Designing a minibinder against a bacterial Ig-like domain-containing protein

The target was a bacterial Ig-like domain-containing protein from a marine sediment metagenome.

Target sequence, possibly a single domain of the protein: MAITSNLAGPSFQDAPAWERIVTQIWATGDGHAEQSQTVNINGILQKIVLKASSVTGNPTVTLTIDDNGDNEIFNSGAKADGATYTFSVYEPISGIMKIAVDPSADPGGSSQTLTVVITLRGIR

Starting binder sequence: SRYARFEELLEELNRILGYINAEELAQRLRVLRRAFRRFLRQGAGSPDGEAEFRELEAEAERLRAAVEEARRRQQ

The two are predicted to dock like this:
Amino acid sequence: MAITSNLAGPSFQDAPAWERIVTQIWATGDGHAEQSQTVNINGILQKIVLKASSVTGNPTVTLTIDDNGDNEIFNSGAKADGATYTFSVYEPISGIMKIAVDPSADPGGSSQTLTVVITLRGIR
Amino acid sequence: SRYARFEELLEELNRILGYINAEELAQRLRVLRRAFRRFLRQGAGSPDGEAEFRELEAEAERLRAAVEEARRRQQ
């Protein structure tokens, strides 16, 4: 019999959660080509947090998530840099997800870094 | 392999799009890359695989031409 571990559950108020964090980075002069990463997740995705640093170029960032069958299950739309955005979803997911971020412009300025942090939270 | 060369083409288009303002073309590339991954997963071994790949190639050539035109205009 397989032994499974649960994430720490709520005492009385919170459900157990899993979390995955991915980071994408563009430096001044790198341009703004889309970058993507894969994560392996099984469960129900319930929260997405998109955080983008503030840079001189003032790009928008667009987050997309594709499921294991290469279907787009989430698209944030264009979101300005220098802010944190939170999305509530209900997506049963299994397998390999593709997390992609497409900035609209180079970070600009001098020696700046557009850092985009995506936090995925859900339950099993 | 021809699939590896096709992947290289898509990666090159992605790099070029990182240095020009062509949001619509970037969206077209995203759709094409997604379609190619689905093709590799399910279509490559099917009876219709050759026709399907030729359609992907045709769209990639149209996209390449559009990307090159956009790059030329922005130089």
């Amino acid at each position: 019999m397989a032994i499974t571990s649960n994430l720490a559950g709520p005492s009385f108020q919170d459900a157990p959660a899993w979390e995955r964090i991915v980071t994408q980075i563009w430096a001044t002069g790198d341009g703004h080509a889309e970058q993507s990463q894969t994560v392996n997740i099984n469960g129900i995705l319930q929260k997405i947090v998109l955080k983008a640093s503030s840079v001189t170029g003032n790009p928008t960032v667009t987050l997309t998530i594709d499921d294991n069958g290469d279907n787009e299950i989430f698209n944030s739309g264009a979101k300005a840099d220098g802010a944190t955005y939170t999305f509530s979803v209900y997506e049963p997911i299994s397998g390999i997800m593709k997390i992609a971020v497409d900035p609209s412009a180079d970070p600009g300025g001098s020696s700046q870094t557009l850092t985009v942090v995506i936090t995925l939270r859900g339950i099993r | 392999s021809r699939y590896a060369r096709f992947e290289e083409l898509l990666e090159e288009l992605n790099r070029i799009l990182g240095y020009i303002n062509a949001e619509e073309l970037a969206q077209r590339l995203r759709v094409l890359r997604r379609a190619f991954r689905r093709f590799l997963r399910q279509g490559a071994g099917s009876p219709d695989g050759e026709a399907e790949f030729r359609e992907l190639e045709a769209e990639a050539e149209r996209l390449r031409a559009a990307v090159e035109e956009a790059r030329r205009r922005q130089q």

All structures and binding outcomes here were computed, and no measured affinities back them up.

The binder swap Arg37Phe weakened predicted binding. Arg37, in the binder's second helix, had rested against the target's Asp70 and Lys98. Phenylalanine only grazed Asp70 and lost Lys98. Removing a positive charge beside a lysine might have looked helpful, but the arginine's reach and its attraction to the nearby aspartate probably mattered more. The starting binder remained the best design so far.

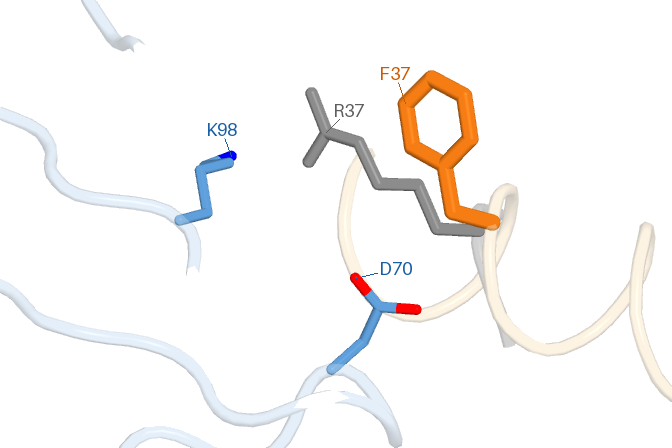
Arg37Phe beside target Asp70 and Lys98, with the old side chain in gray, the new one in orange and target residues in blue. Dashes in these pictures mark polar contacts in a single prediction; the discussion ignores those that don't recur across predictions.

Given Arg30Asn+Arg38Lys, the binder was expected to bind the target far worse. In the second helix, Arg30 had formed salt bridges with the target's Glu34 and Asp102, and Arg38 had hydrogen-bonded to the backbone of target Asp70. The variant could not be placed reliably on the target. Asparagine is short and neutral, and lysine offers fewer hydrogen-bond donors than arginine, so either swap could have been responsible.

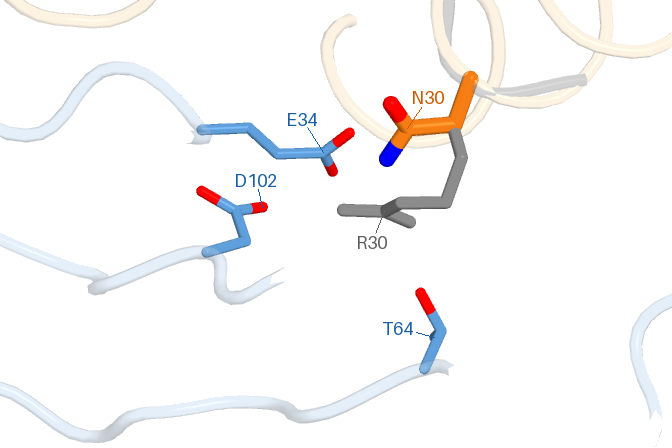
Arg30Asn overlaid on the earlier pose, with target Glu34, Thr64 and Asp102.

As a variant of the starting design, Arg15Gly+Tyr19His was a much weaker binder in the prediction. Both positions lay in the first helix. Arg15 had only brushed the target's Ala33, whereas Tyr19 had lain against target Asp30 and Gly31 and hydrogen-bonded to the backbone of Gly29 and Asp30. No dependable pose emerged. Histidine may have been too short to reach that backbone, and glycine may have loosened the helix.

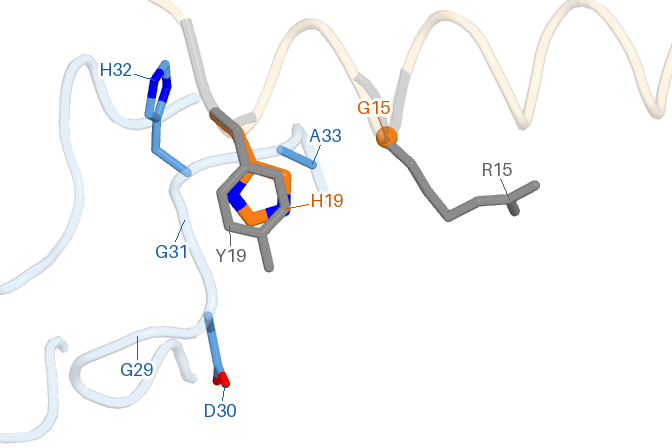
Arg15Gly+Tyr19His overlaid on the earlier pose, with target Gly29, Asp30, Gly31, His32 and Ala33.

Asn14Tyr sharply weakened modelled binding. Asn14, in the binder's first helix, had made a hydrogen bond to the backbone of target Glu34, and with tyrosine the binder's position became uncertain. A small amide suits a close approach to another chain's backbone. The bulky ring probably could not fit there while keeping the bond.

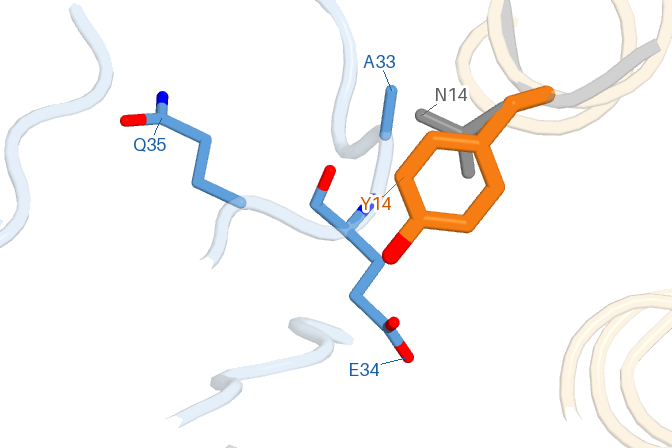
Asn14Tyr overlaid on the earlier pose, with target Ala33, Glu34 and Gln35.

With Leu17Thr, the binder was predicted to bind far worse. Leu17, in the first helix, had made only glancing contact with target His32, yet the variant had no convincing pose. That contact did not explain so large a loss. Threonine is smaller and less suited to helices, and it may have disturbed the neighboring Gly18 and Ile20, whose backbones hydrogen-bonded to His32.

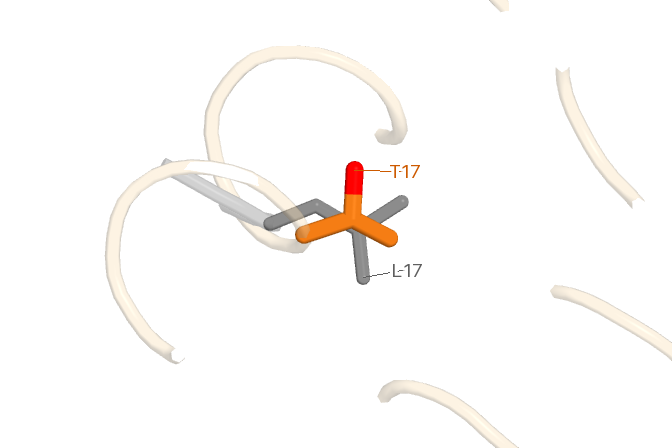
Leu17Thr overlaid on the earlier pose, with no target residue near enough to draw.

The Arg33Leu+Arg37Lys design was a weaker predicted binder. In the second helix, Arg33 had skimmed target Glu34, and Arg37 had leaned on Asp70 and Lys98. The binder now took a different pose, with Leu33 lightly touching target Thr115 and Lys37 lightly touching Thr23 and Val117. Keeping a positive charge at position 37 had not held the original arrangement, although the accompanying swap could have caused the move.

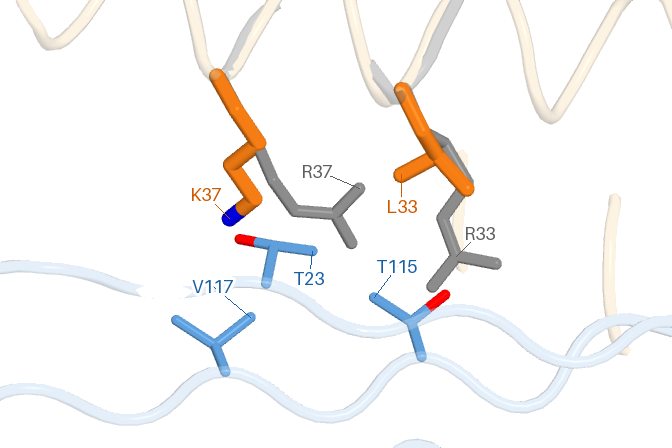
Arg33Leu+Arg37Lys with target Thr23, Thr115 and Val117, the old binder overlaid on the new pose.

Arg34His greatly weakened predicted binding. Arg34, in the second helix, had packed against the target's Asp66 and Glu72 and formed salt bridges with both. With histidine, no trustworthy pose was found. Histidine is shorter and mostly uncharged at neutral pH, so it was probably unable to span these acidic side chains or balance their charge.

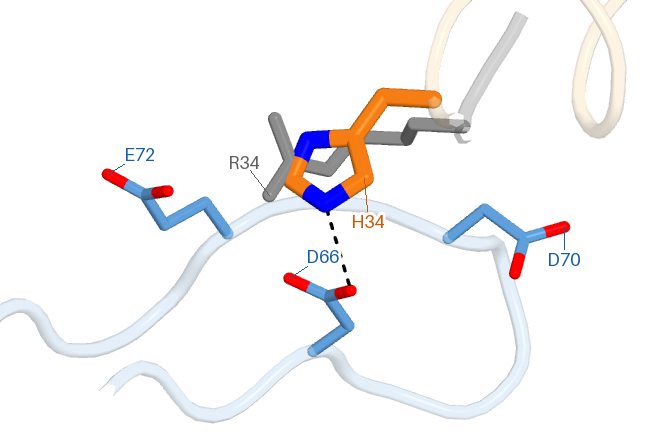
Arg34His with target Asp66, Asp70 and Glu72.

When given Arg34Tyr, the binder was again expected to bind far worse. Tyrosine offered a large surface and a hydroxyl group, but it could not replace the salt bridges to target Asp66 and Glu72, and the model settled on no clear pose. Together with the histidine result, this suggested that the site needed a positive charge on a long side chain.

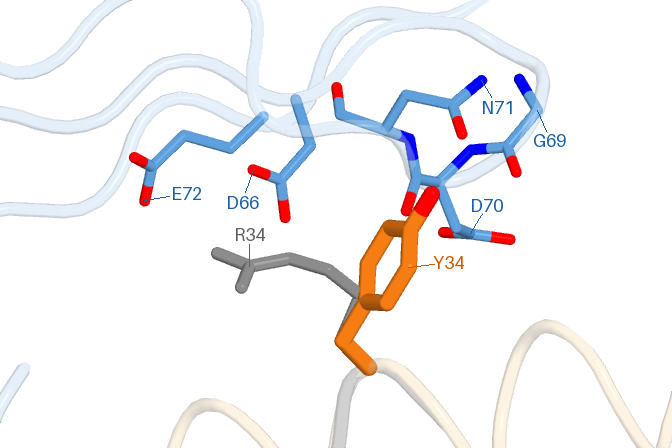
Arg34Tyr overlaid on the earlier pose, with target Asp66, Gly69, Asp70, Asn71 and Glu72.

Leu17Asp+Arg41Gly was a far weaker binder by prediction. Leu17 had scarcely met target His32, while Arg41, in the second helix, had hydrogen-bonded to the backbone of target Asn68 and formed a salt bridge with Asp70. The variant had no reliable placement. Glycine removed the side chain behind those bonds, and aspartate put a negative charge near an acidic surface in place of a hydrophobic residue. Their effects could not be separated.

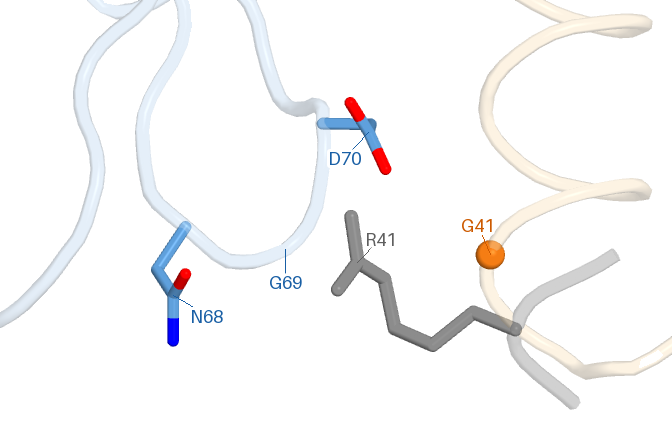
Arg41Gly overlaid on the earlier pose, with target Asn68, Gly69 and Asp70.

Arg37His weakened computed binding. The binder shifted to another pose, and instead of lying against target Asp70 and Lys98, position 37 made only faint contact with Val117. Like phenylalanine, histidine lacked arginine's length and charged guanidinium tip, which seemed to help seat this helix. The starting binder was still the best design so far.

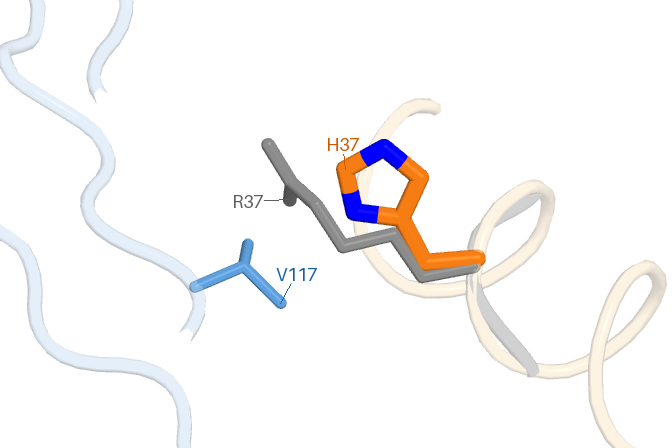
Arg37His with target Val117, the old binder overlaid on the new pose.

With Arg41Lys, the binder was predicted to bind the target better. Lysine kept both the hydrogen bond to the backbone of target Asn68 and the salt bridge with Asp70. The unchanged contacts did not account for the gain, though lysine's more compact tip may have fitted this loop more comfortably. The swap was kept, giving a new best design so far.

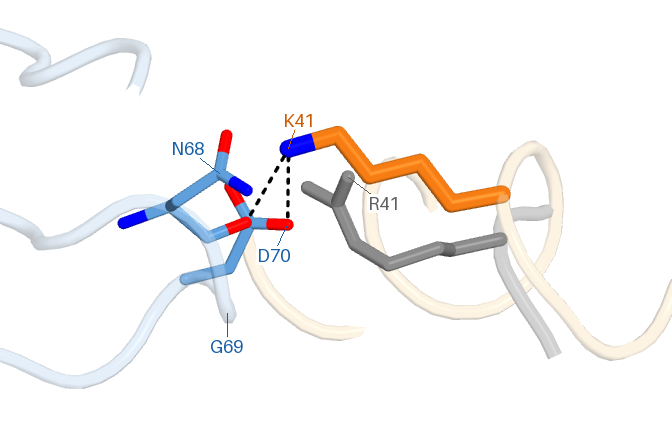
Arg41Lys with target Asn68, Gly69 and Asp70.

As a variant of that design, Arg34Pro+Lys41Leu was a much weaker predicted binder. The swaps removed the charges that had paired with target Asp66 and Glu72 at one position and Asp70 at the other, along with the side-chain donor to the Asn68 backbone. No credible pose remained. Proline probably also distorted the second helix. Since other swaps of Arg34 had been very costly on their own, this design said little about leucine at position 41.

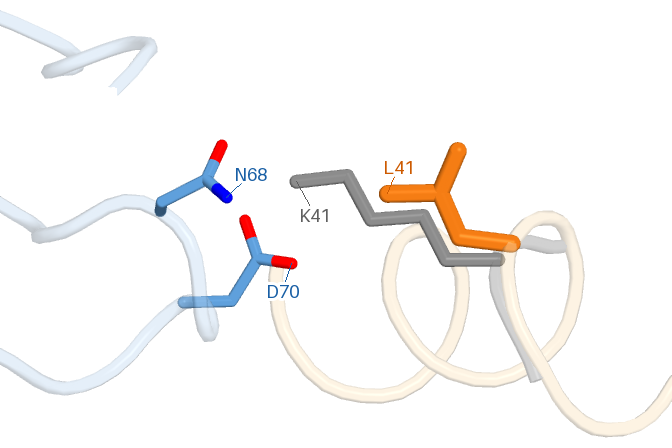
Lys41Leu overlaid on the earlier pose, with target Asn68 and Asp70.

Val31Asn had essentially no effect on predicted binding. Position 31 lay in the binder's second helix, right after Arg30, but neither valine nor asparagine kept up any contact with the target. That probably explained why a change from hydrophobic to polar was tolerated. The swap was not carried forward.

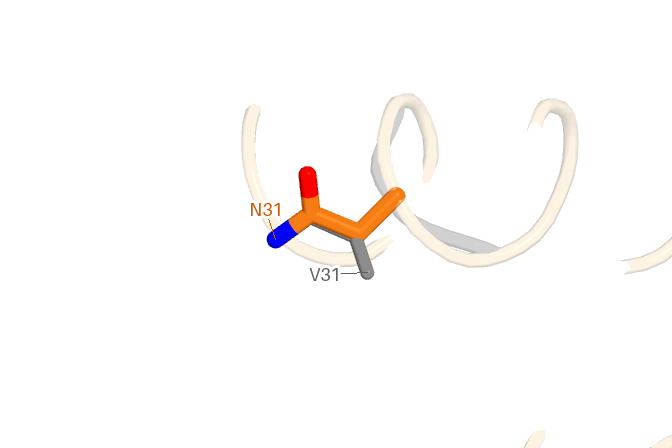
Val31Asn, with no target residue near enough to draw.

Given Tyr19Lys, the binder was expected to bind worse. Lysine retained the hydrogen bond to the backbone of target Gly29, but lost the one to Asp30 and the packing against Asp30 and Gly31. Although a positive charge might have seemed a good match for an aspartate, no salt bridge appeared. This glycine-rich loop apparently preferred tyrosine's broad ring, so tyrosine stayed.

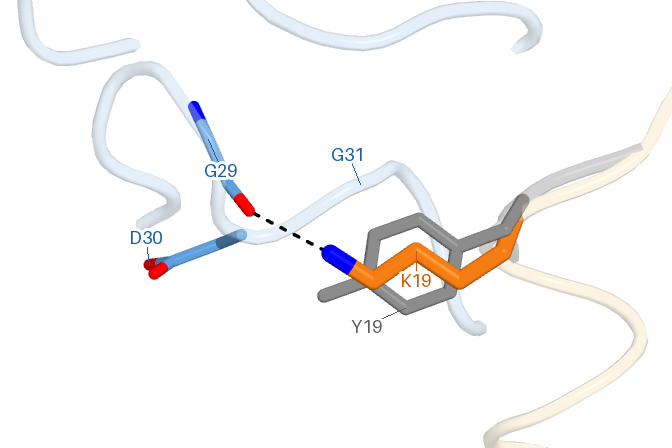
Tyr19Lys with target Gly29, Asp30 and Gly31.

The Glu8Ala+Val31Leu design was a stronger predicted binder. Neither position 8, in the first helix, nor position 31, in the second, had lasting contact with the target before or after, so the contacts offered no explanation. Alanine and leucine both favor helices, and losing a glutamate made the binder more positive toward an acidic site. Either effect might have helped, and both swaps joined Lys41 in the best design so far.

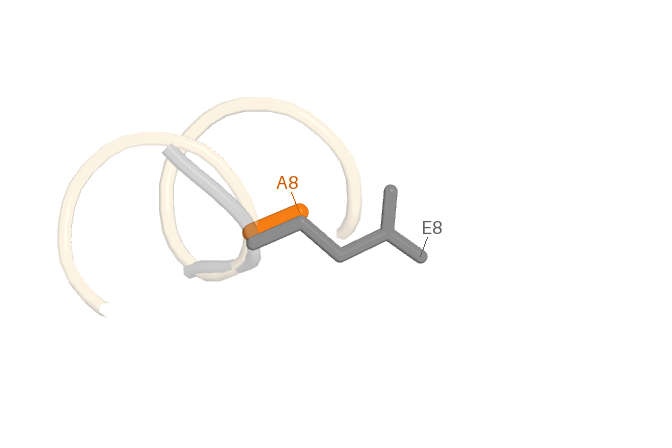
Glu8Ala, with no target residue near enough to draw.

Tyr19Arg+Arg30Leu severely weakened modelled binding. Tyr19 had covered the target loop from Gly29 to Gly31, and Arg30 had bridged target Glu34 and Asp102. The variant could not be docked with any certainty. Arginine lacked the aromatic ring and leucine could form no salt bridge, so both swaps plausibly contributed. Neither was kept.

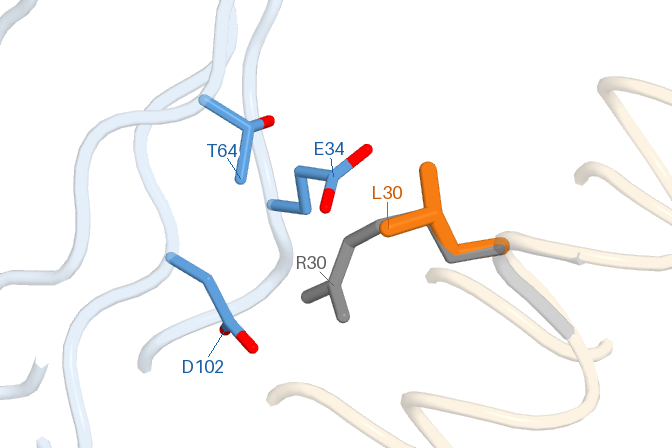
Arg30Leu overlaid on the earlier pose, with target Glu34, Thr64 and Asp102.

With Glu23Ala+Ala26Lys, the binder was predicted to bind better. Both positions lay early in the second helix, and position 23 had no persistent target contact with either residue. Ala26 had only just reached target Asp102. Lys26 packed against Asp102 and formed a salt bridge with it, and also hydrogen-bonded to the His32 side chain and the backbones of His32 and Pro103. These contacts made lysine the likelier source of the gain, but it was not tested alone, and removing the glutamate's charge may also have helped. Both swaps were kept.

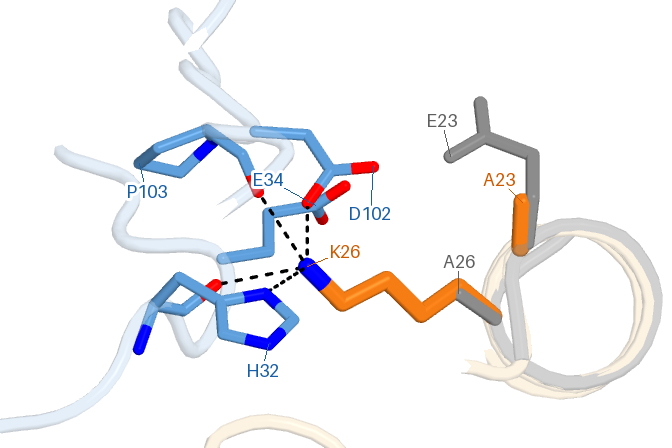
Glu23Ala+Ala26Lys with target His32, Glu34, Asp102 and Pro103.

The best design overall carried Glu8Ala+Glu23Ala+Ala26Lys+Val31Leu+Arg41Lys. It had a confidently modelled interface and was predicted to bind far better than the starting binder.

Final binder sequence: SRYARFEALLEELNRILGYINAAELKQRLRLLRRAFRRFLKQGAGSPDGEAEFRELEAEAERLRAAVEEARRRQQ

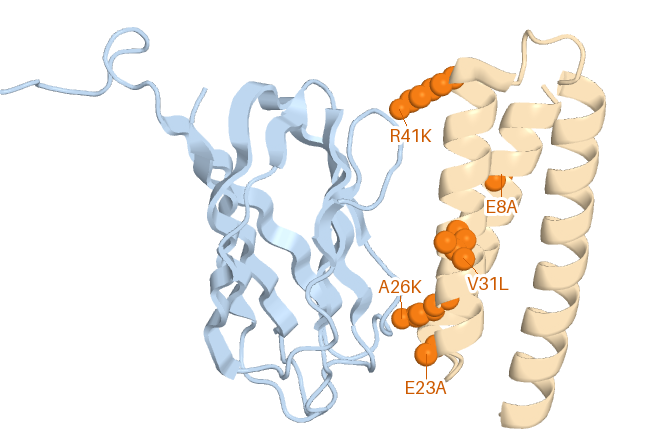
The whole final complex, with the target in pale blue, the binder in pale orange and side chains that differ from the start as orange spheres.

Against this target, the predictions favored long, positively charged side chains along the binder's second helix. Lys26 and Arg30 shared the target's Asp102, with Lys26 also reaching His32 and Pro103, and Arg30 reaching Glu34. Arg34 paired with Asp66 and Glu72. Arg37 formed salt bridges with Asp66 and Asp70 in the final model, despite the nearby Lys98. Arg38 and Lys41 held the loop containing Asn68 and Asp70, where lysine did better than arginine at position 41. The case for arginine was clearest at positions 34 and 37, since 30 and 38 were changed only alongside other swaps.

Around the first helix, the predictions favored shape and hydrogen bonding: a small amide at position 14 for the target's Glu34 backbone, leucine at 17, and tyrosine at 19 against Asp30 and Gly31. The backbones of binder Gly18 and Ile20 held target His32, though neither position was varied.

The predictions argued against rings in place of Arg34 or Arg37, bulk at position 14, small polar residues at 17, and trading Tyr19 for a positive charge. Gains came with designs that preserved the charged contacts and added to them, or that placed helix-favoring, uncharged residues away from the interface.